Client: What surface of human spectrin beta chain, non-erythrocytic 5 (SPTBN5) does this nanobody cover?

Target: TPTMEGSLEFKQHLLPGGRQPSSSSWDSCRGNLQGSSLSLFLDERMAAEKVASIALLDLTGARCERLRGRHGRKHTFSLRLTSGAEILFAAPSEEQAESWWRALGSTAA

Starting nanobody: EVQVVESGGGLVQPGGSLRLSCAASGFSLSTSGVGMGWYRQAPGNQHERVAIIYSGGYTNYPDSVKGRFTISRDNAKNTGYLQMNSLKSEDTAVYYCATRVDYTFSAIWDYWGQGTQVTVSS

Predicted starting complex, target first:
Amino acid sequence: TPTMEGSLEFKQHLLPGGRQPSSSSWDSCRGNLQGSSLSLFLDERMAAEKVASIALLDLTGARCERLRGRHGRKHTFSLRLTSGAEILFAAPSEEQAESWWRALGSTAA
Amino acid sequence: EVQVVESGGGLVQPGGSLRLSCAASGFSLSTSGVGMGWYRQAPGNQHERVAIIYSGGYTNYPDSVKGRFTISRDNAKNTGYLQMNSLKSEDTAVYYCATRVDYTFSAIWDYWGQGTQVTVSS
């Protein structure tokens, strides 16, 4: 049973090592937080069937910060991984952004 | 060193076709967990995902290209492809290939190519 799941938008802001991607844009996904792992699925059918995630992110040592509407979206937070990669997320509401932030922050610690 | 390089862009008339290639080096596309995607950006527009191929061969496309574009890969040639059919002027953009070379890494994409220009014009 996941600790949390729901719709998110995401944008990979930095690559590992802090490198810049050639292309970076907001996209939609379904996030599934289970244990210390965050899975992202671009297809809701795939998320429901739990097949073929786009990413499986290990949150150990990660930092999660609220951005409060920066980067062209409302209800945003960032996830900085120990690799140096940074992914930005936007939730459908402020309440959901707070819930994700609290859950991700608790898991990363 | 890990690298992906796009090719196959060019000028094509509306209704035409192009096949873009994403040649990989320094890793094998057949390795479990490796993923590949294609993105595009037109001048003045946001970047847009146009195709992703998941582990296990599953594919995903946005509605704007579904039915017209097909992502694939040829493990023997260590190359991914984007077949683009029934091209429209709105498909004009720089197309970028992205890959994740380790499924367990803490990133969505690890490496990007330099881009290849596709221009759809009469």

Consultant: It covers several largely hydrophobic strand residues and neighbouring loops rich in serine and proline, using CDR2, CDR3 and part of its framework. All structures and binding outcomes here are computed, with nothing measured. Numbering is sequential along each chain, and each step modifies the template, the best design so far.

Client: What does I52F in CDR2 do?

Consultant: The modelled interface deteriorates sharply, so the template stands. The isoleucine only grazes target L42 and I54. Phenylalanine may be too bulky there, but no reliable pose emerges to check that.

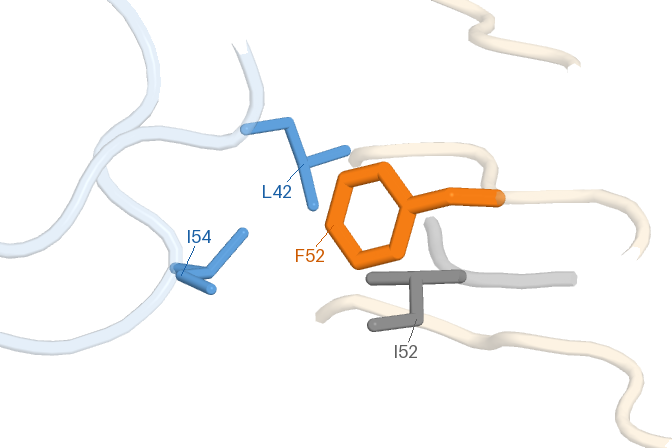
I52F near target L42 and I54, with the old side chain gray, the new one orange and target residues blue. Throughout, dashed lines are the polar contacts of just the one model drawn; the text follows the consensus of the predictions, so the two can differ.

Client: And Y54V in CDR2 with F105Y in CDR3?

Consultant: This design is far more likely to bind, by the model, and becomes the template. Valine keeps target A52 while giving up target I54. Where phenylalanine only brushes the target's strand, tyrosine lies against its L56, L57 and D58, with a backbone-to-backbone hydrogen bond to D58. That plausibly helps, though neither substitution is tested alone.

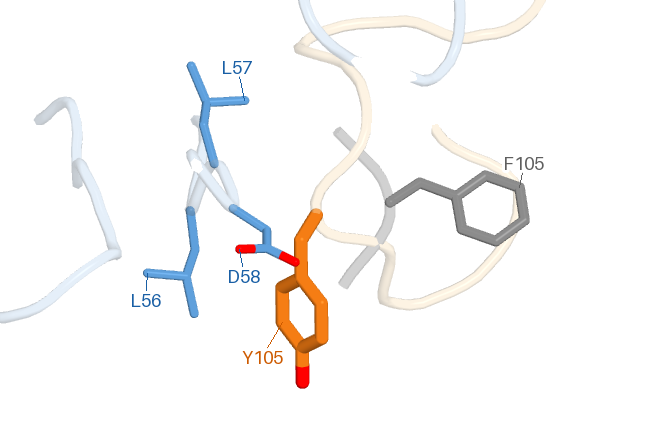
F105Y beside target L56, L57 and D58.

Client: How about R100L, Y105N and I108T?

Consultant: The modelled interface deteriorates greatly, and the step is discarded. The pose shifts, and hydrogen bonds to the backbones of target I54 and D58 disappear. Binder I108 rests against target F10, L40, I54, A55 and I87, a hydrophobic patch that the smaller, polar threonine leaves. Any of these losses could contribute.

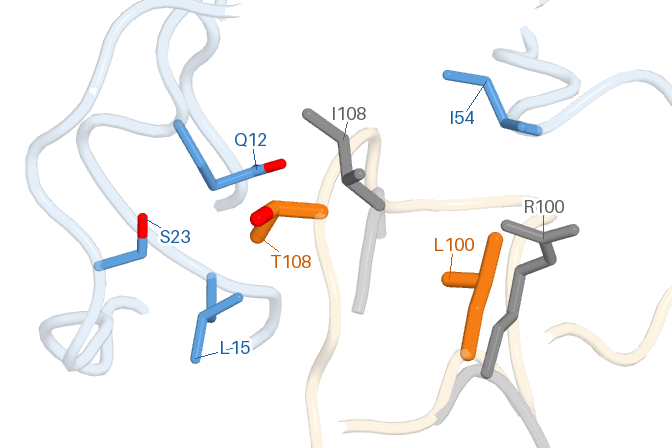
I108T and R100L with target Q12, L15, S23 and I54, the old binder overlaid on the new pose.

Client: What follows from V54T, Y105F and I108F?

Consultant: Binding becomes much less likely, by the model, and the template stays. With no dependable pose, the cause is uncertain: the step undoes or alters both adopted substitutions, and a rigid ring may not fit the patch that binder I108 occupies.

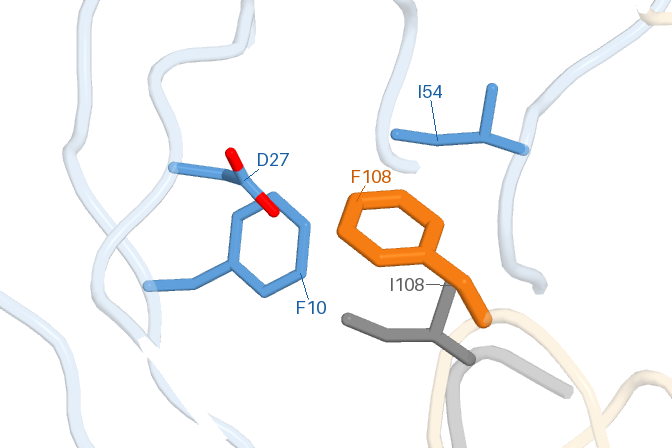
I108F with target F10, D27 and I54, the old binder overlaid on the new pose.

Client: And Y58H, N60V and W109F?

Consultant: The modelled interface deteriorates severely, so none is kept. In the template, these residues touch target M46 and A52, L42, and I54, respectively. Shrinking two aromatics may weaken that packing, but the variant cannot be placed confidently.

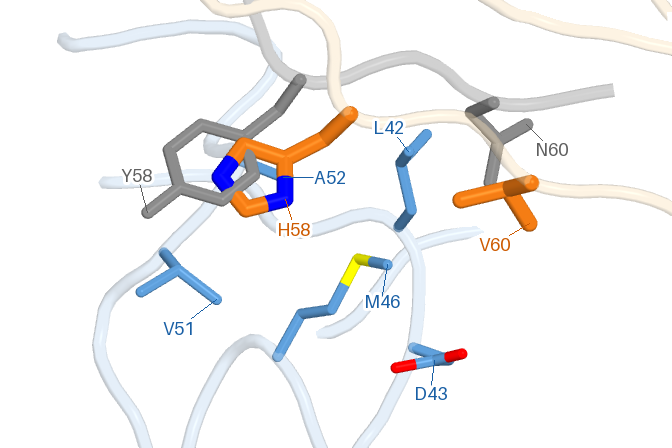
Y58H and N60V among target L42, D43, M46, V51 and A52.

Client: What about V34M, G35S and M36V in CDR1, plus V101G and S106R?

Consultant: The modelled interface improves slightly, and all five enter the template. Arginine retains serine's backbone hydrogen bond to target S83 and adds packing against target P16 and S83, probably through its long side chain. The other four make no lasting target contact, though they could influence loop shape.

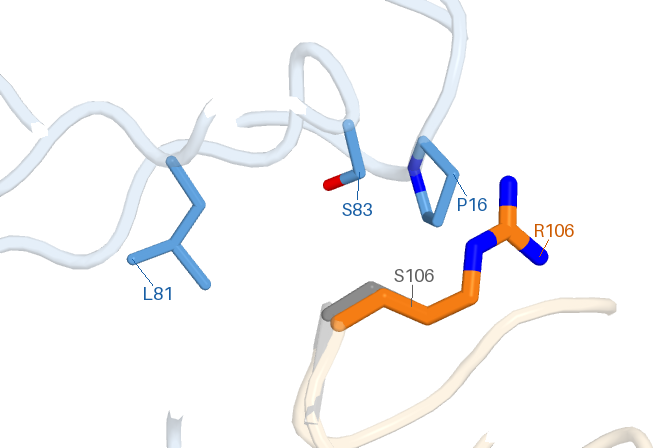
S106R near target P16, L81 and S83.

Client: How do Y105I and D110Q fare?

Consultant: The design is about as likely to bind, by the model, so the template holds. Isoleucine keeps the backbone bond to target D58, while glutamine loses aspartate's backbone bond to target R19. Binder S35 replaces R100 in bonding to the backbone of target I54, perhaps limiting the cost.

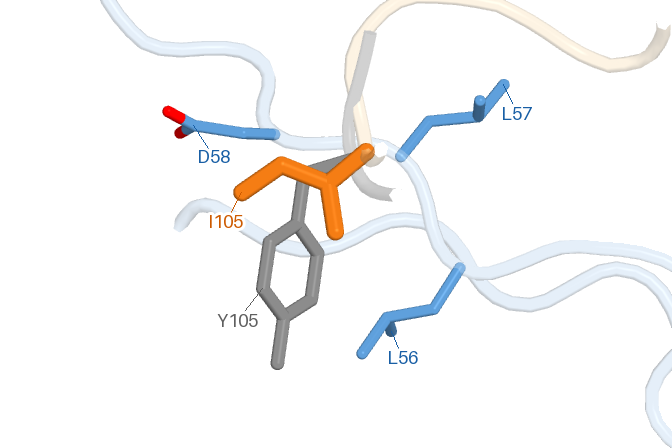
Y105I beside target L56, L57 and D58.

Client: And N60Y, R106W and I108H?

Consultant: They make binding far less likely, by the model, and are dropped. No trustworthy pose remains. Histidine brings polarity to the hydrophobic patch, and the larger rings could crowd target L42 and P16, but these possibilities cannot be separated.

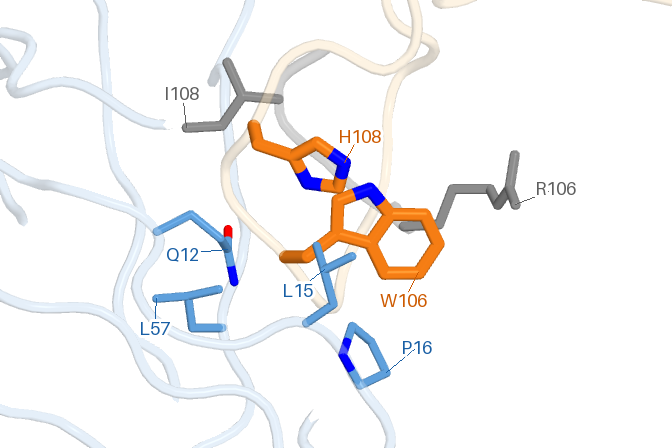
I108H and R106W with target Q12, L15, P16 and L57, the old binder overlaid on the new pose.

Client: What happens with I52T, S55R and Y103T?

Consultant: The modelled interface improves a little, giving a new template. Threonine at 52 touches target I54 as isoleucine does, and the other two have no stable contact. Binder Y58 gains target V51, while binder R106 approaches the like-charged target R19. The contacts do not clearly explain the gain.

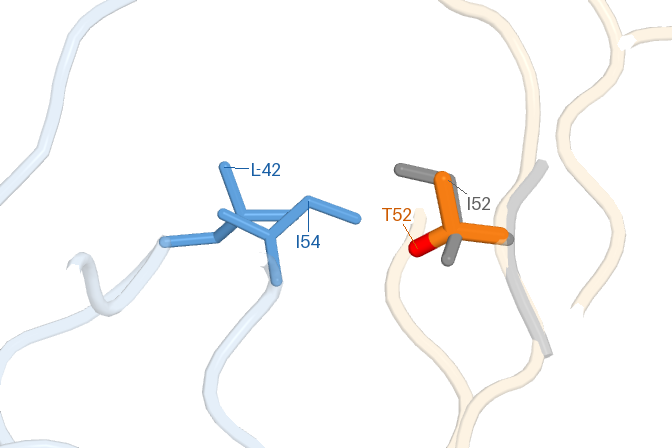
I52T near target L42 and I54.

Client: How about R106Y with W109L?

Consultant: The modelled interface deteriorates markedly, and neither is retained. The pose shifts, with tyrosine meeting target D58 instead of P16 and S83. Leucine loses tryptophan's packing against target I54 and its backbone bond to target Q12. The replaced pair may help hold CDR3 in place.

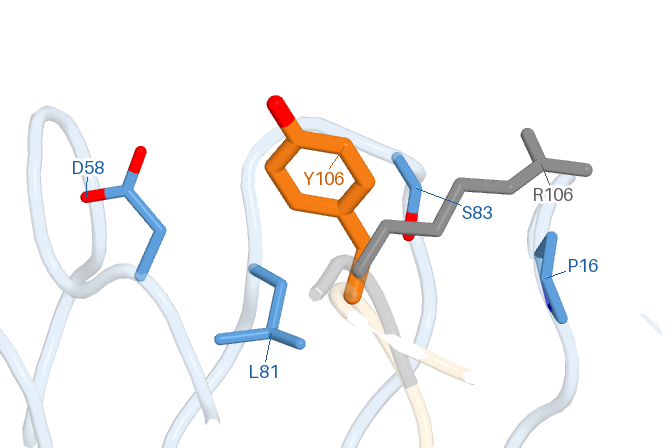
R106Y with target P16, D58, L81 and S83.

Client: And T52A with V54Y?

Consultant: The modelled interface holds roughly level, leaving the template in place. Alanine loses target I54, while tyrosine trades target A52 for L42 and I54. The larger residue may compensate for its smaller neighbour.

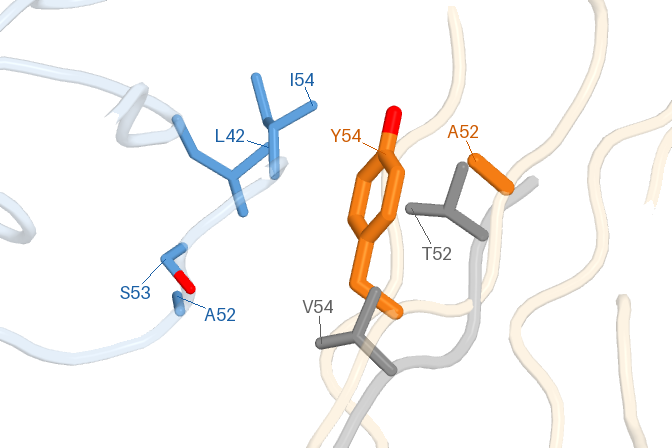
V54Y and T52A among target L42, A52, S53 and I54.

Client: What do T52V, R55S and T103H do?

Consultant: Binding is about equally likely, by the model, so they are not adopted. Valine, similar in shape to threonine, keeps target I54 and adds L42. Binder positions 55 and 103 still lack persistent contacts.

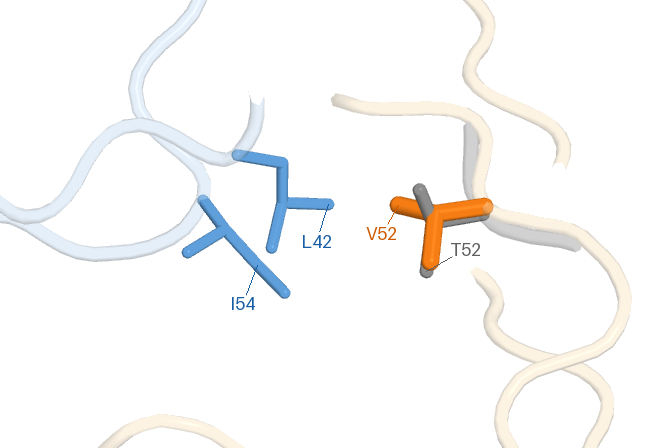
T52V near target L42 and I54.

Client: What about T104V with Y105I?

Consultant: The design is much less likely to bind, by the model, and is set aside. Valine loses threonine's faint contact with target L56. Isoleucine touches target L56 and L57 but lacks the backbone bond to D58. Since Y105I keeps that bond in an earlier combination, T104V or the different background may be responsible.

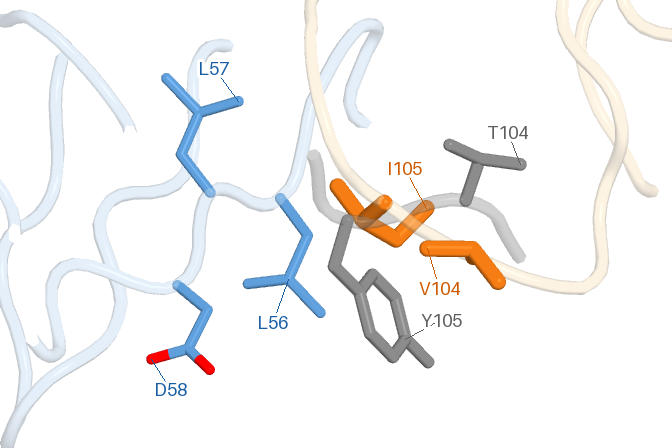
Y105I and T104V beside target L56, L57 and D58.

Client: And T52I with T103Y?

Consultant: These reversions leave the modelled interface essentially even, and the template stays. Isoleucine adds target L42 to the I54 contact, while binder position 103 remains unengaged. Extra packing here apparently buys little.

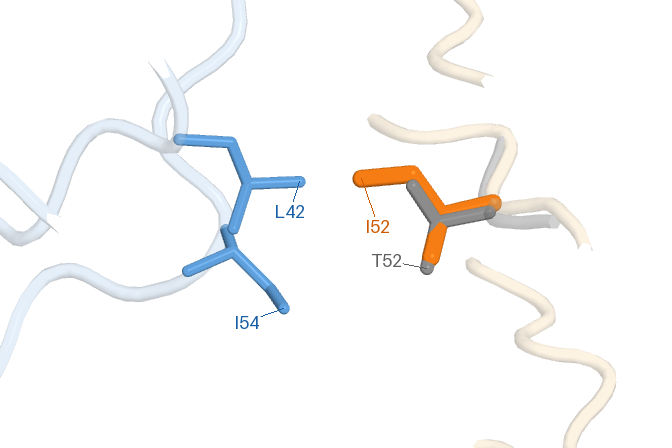
T52I near target L42 and I54.

Client: Which design is best overall?

Consultant: The template carrying V34M, G35S, M36V, I52T, Y54V, S55R, V101G, Y103T, F105Y and S106R. Its interface is confidently predicted, and it is far more likely to bind than the start, by the model.

Its sequence: EVQVVESGGGLVQPGGSLRLSCAASGFSLSTSGMSVGWYRQAPGNQHERVATIVRGGYTNYPDSVKGRFTISRDNAKNTGYLQMNSLKSEDTAVYYCATRGDTTYRAIWDYWGQGTQVTVSS

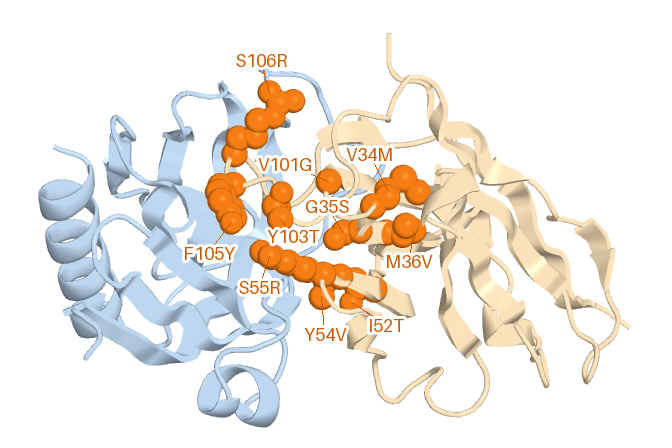
The final complex, with the target pale blue, the binder pale orange and side chains differing from the start as orange spheres.

Client: What does this target want from a binder?

Consultant: The predictions favor a CDR3 with aliphatic I108 against target F10 and I87, aromatic W109 against target I54, long R106 beside target P16, and Y105 along target L56. Its backbone hydrogen bonds reach target Q12, R19, D58 and S83. In the framework, which no step varies, H47 and W112 cover the target's serine-rich loop, and positive R49 pairs with target D27. Binder position 52 accepts small or branched side chains.

They disfavor phenylalanine at binder position 52. More tentatively, because the substitutions come in groups, they argue against polar or aromatic residues at 108, aromatics at 106, smaller residues at 109, and changes that cost the backbone bond to target D58.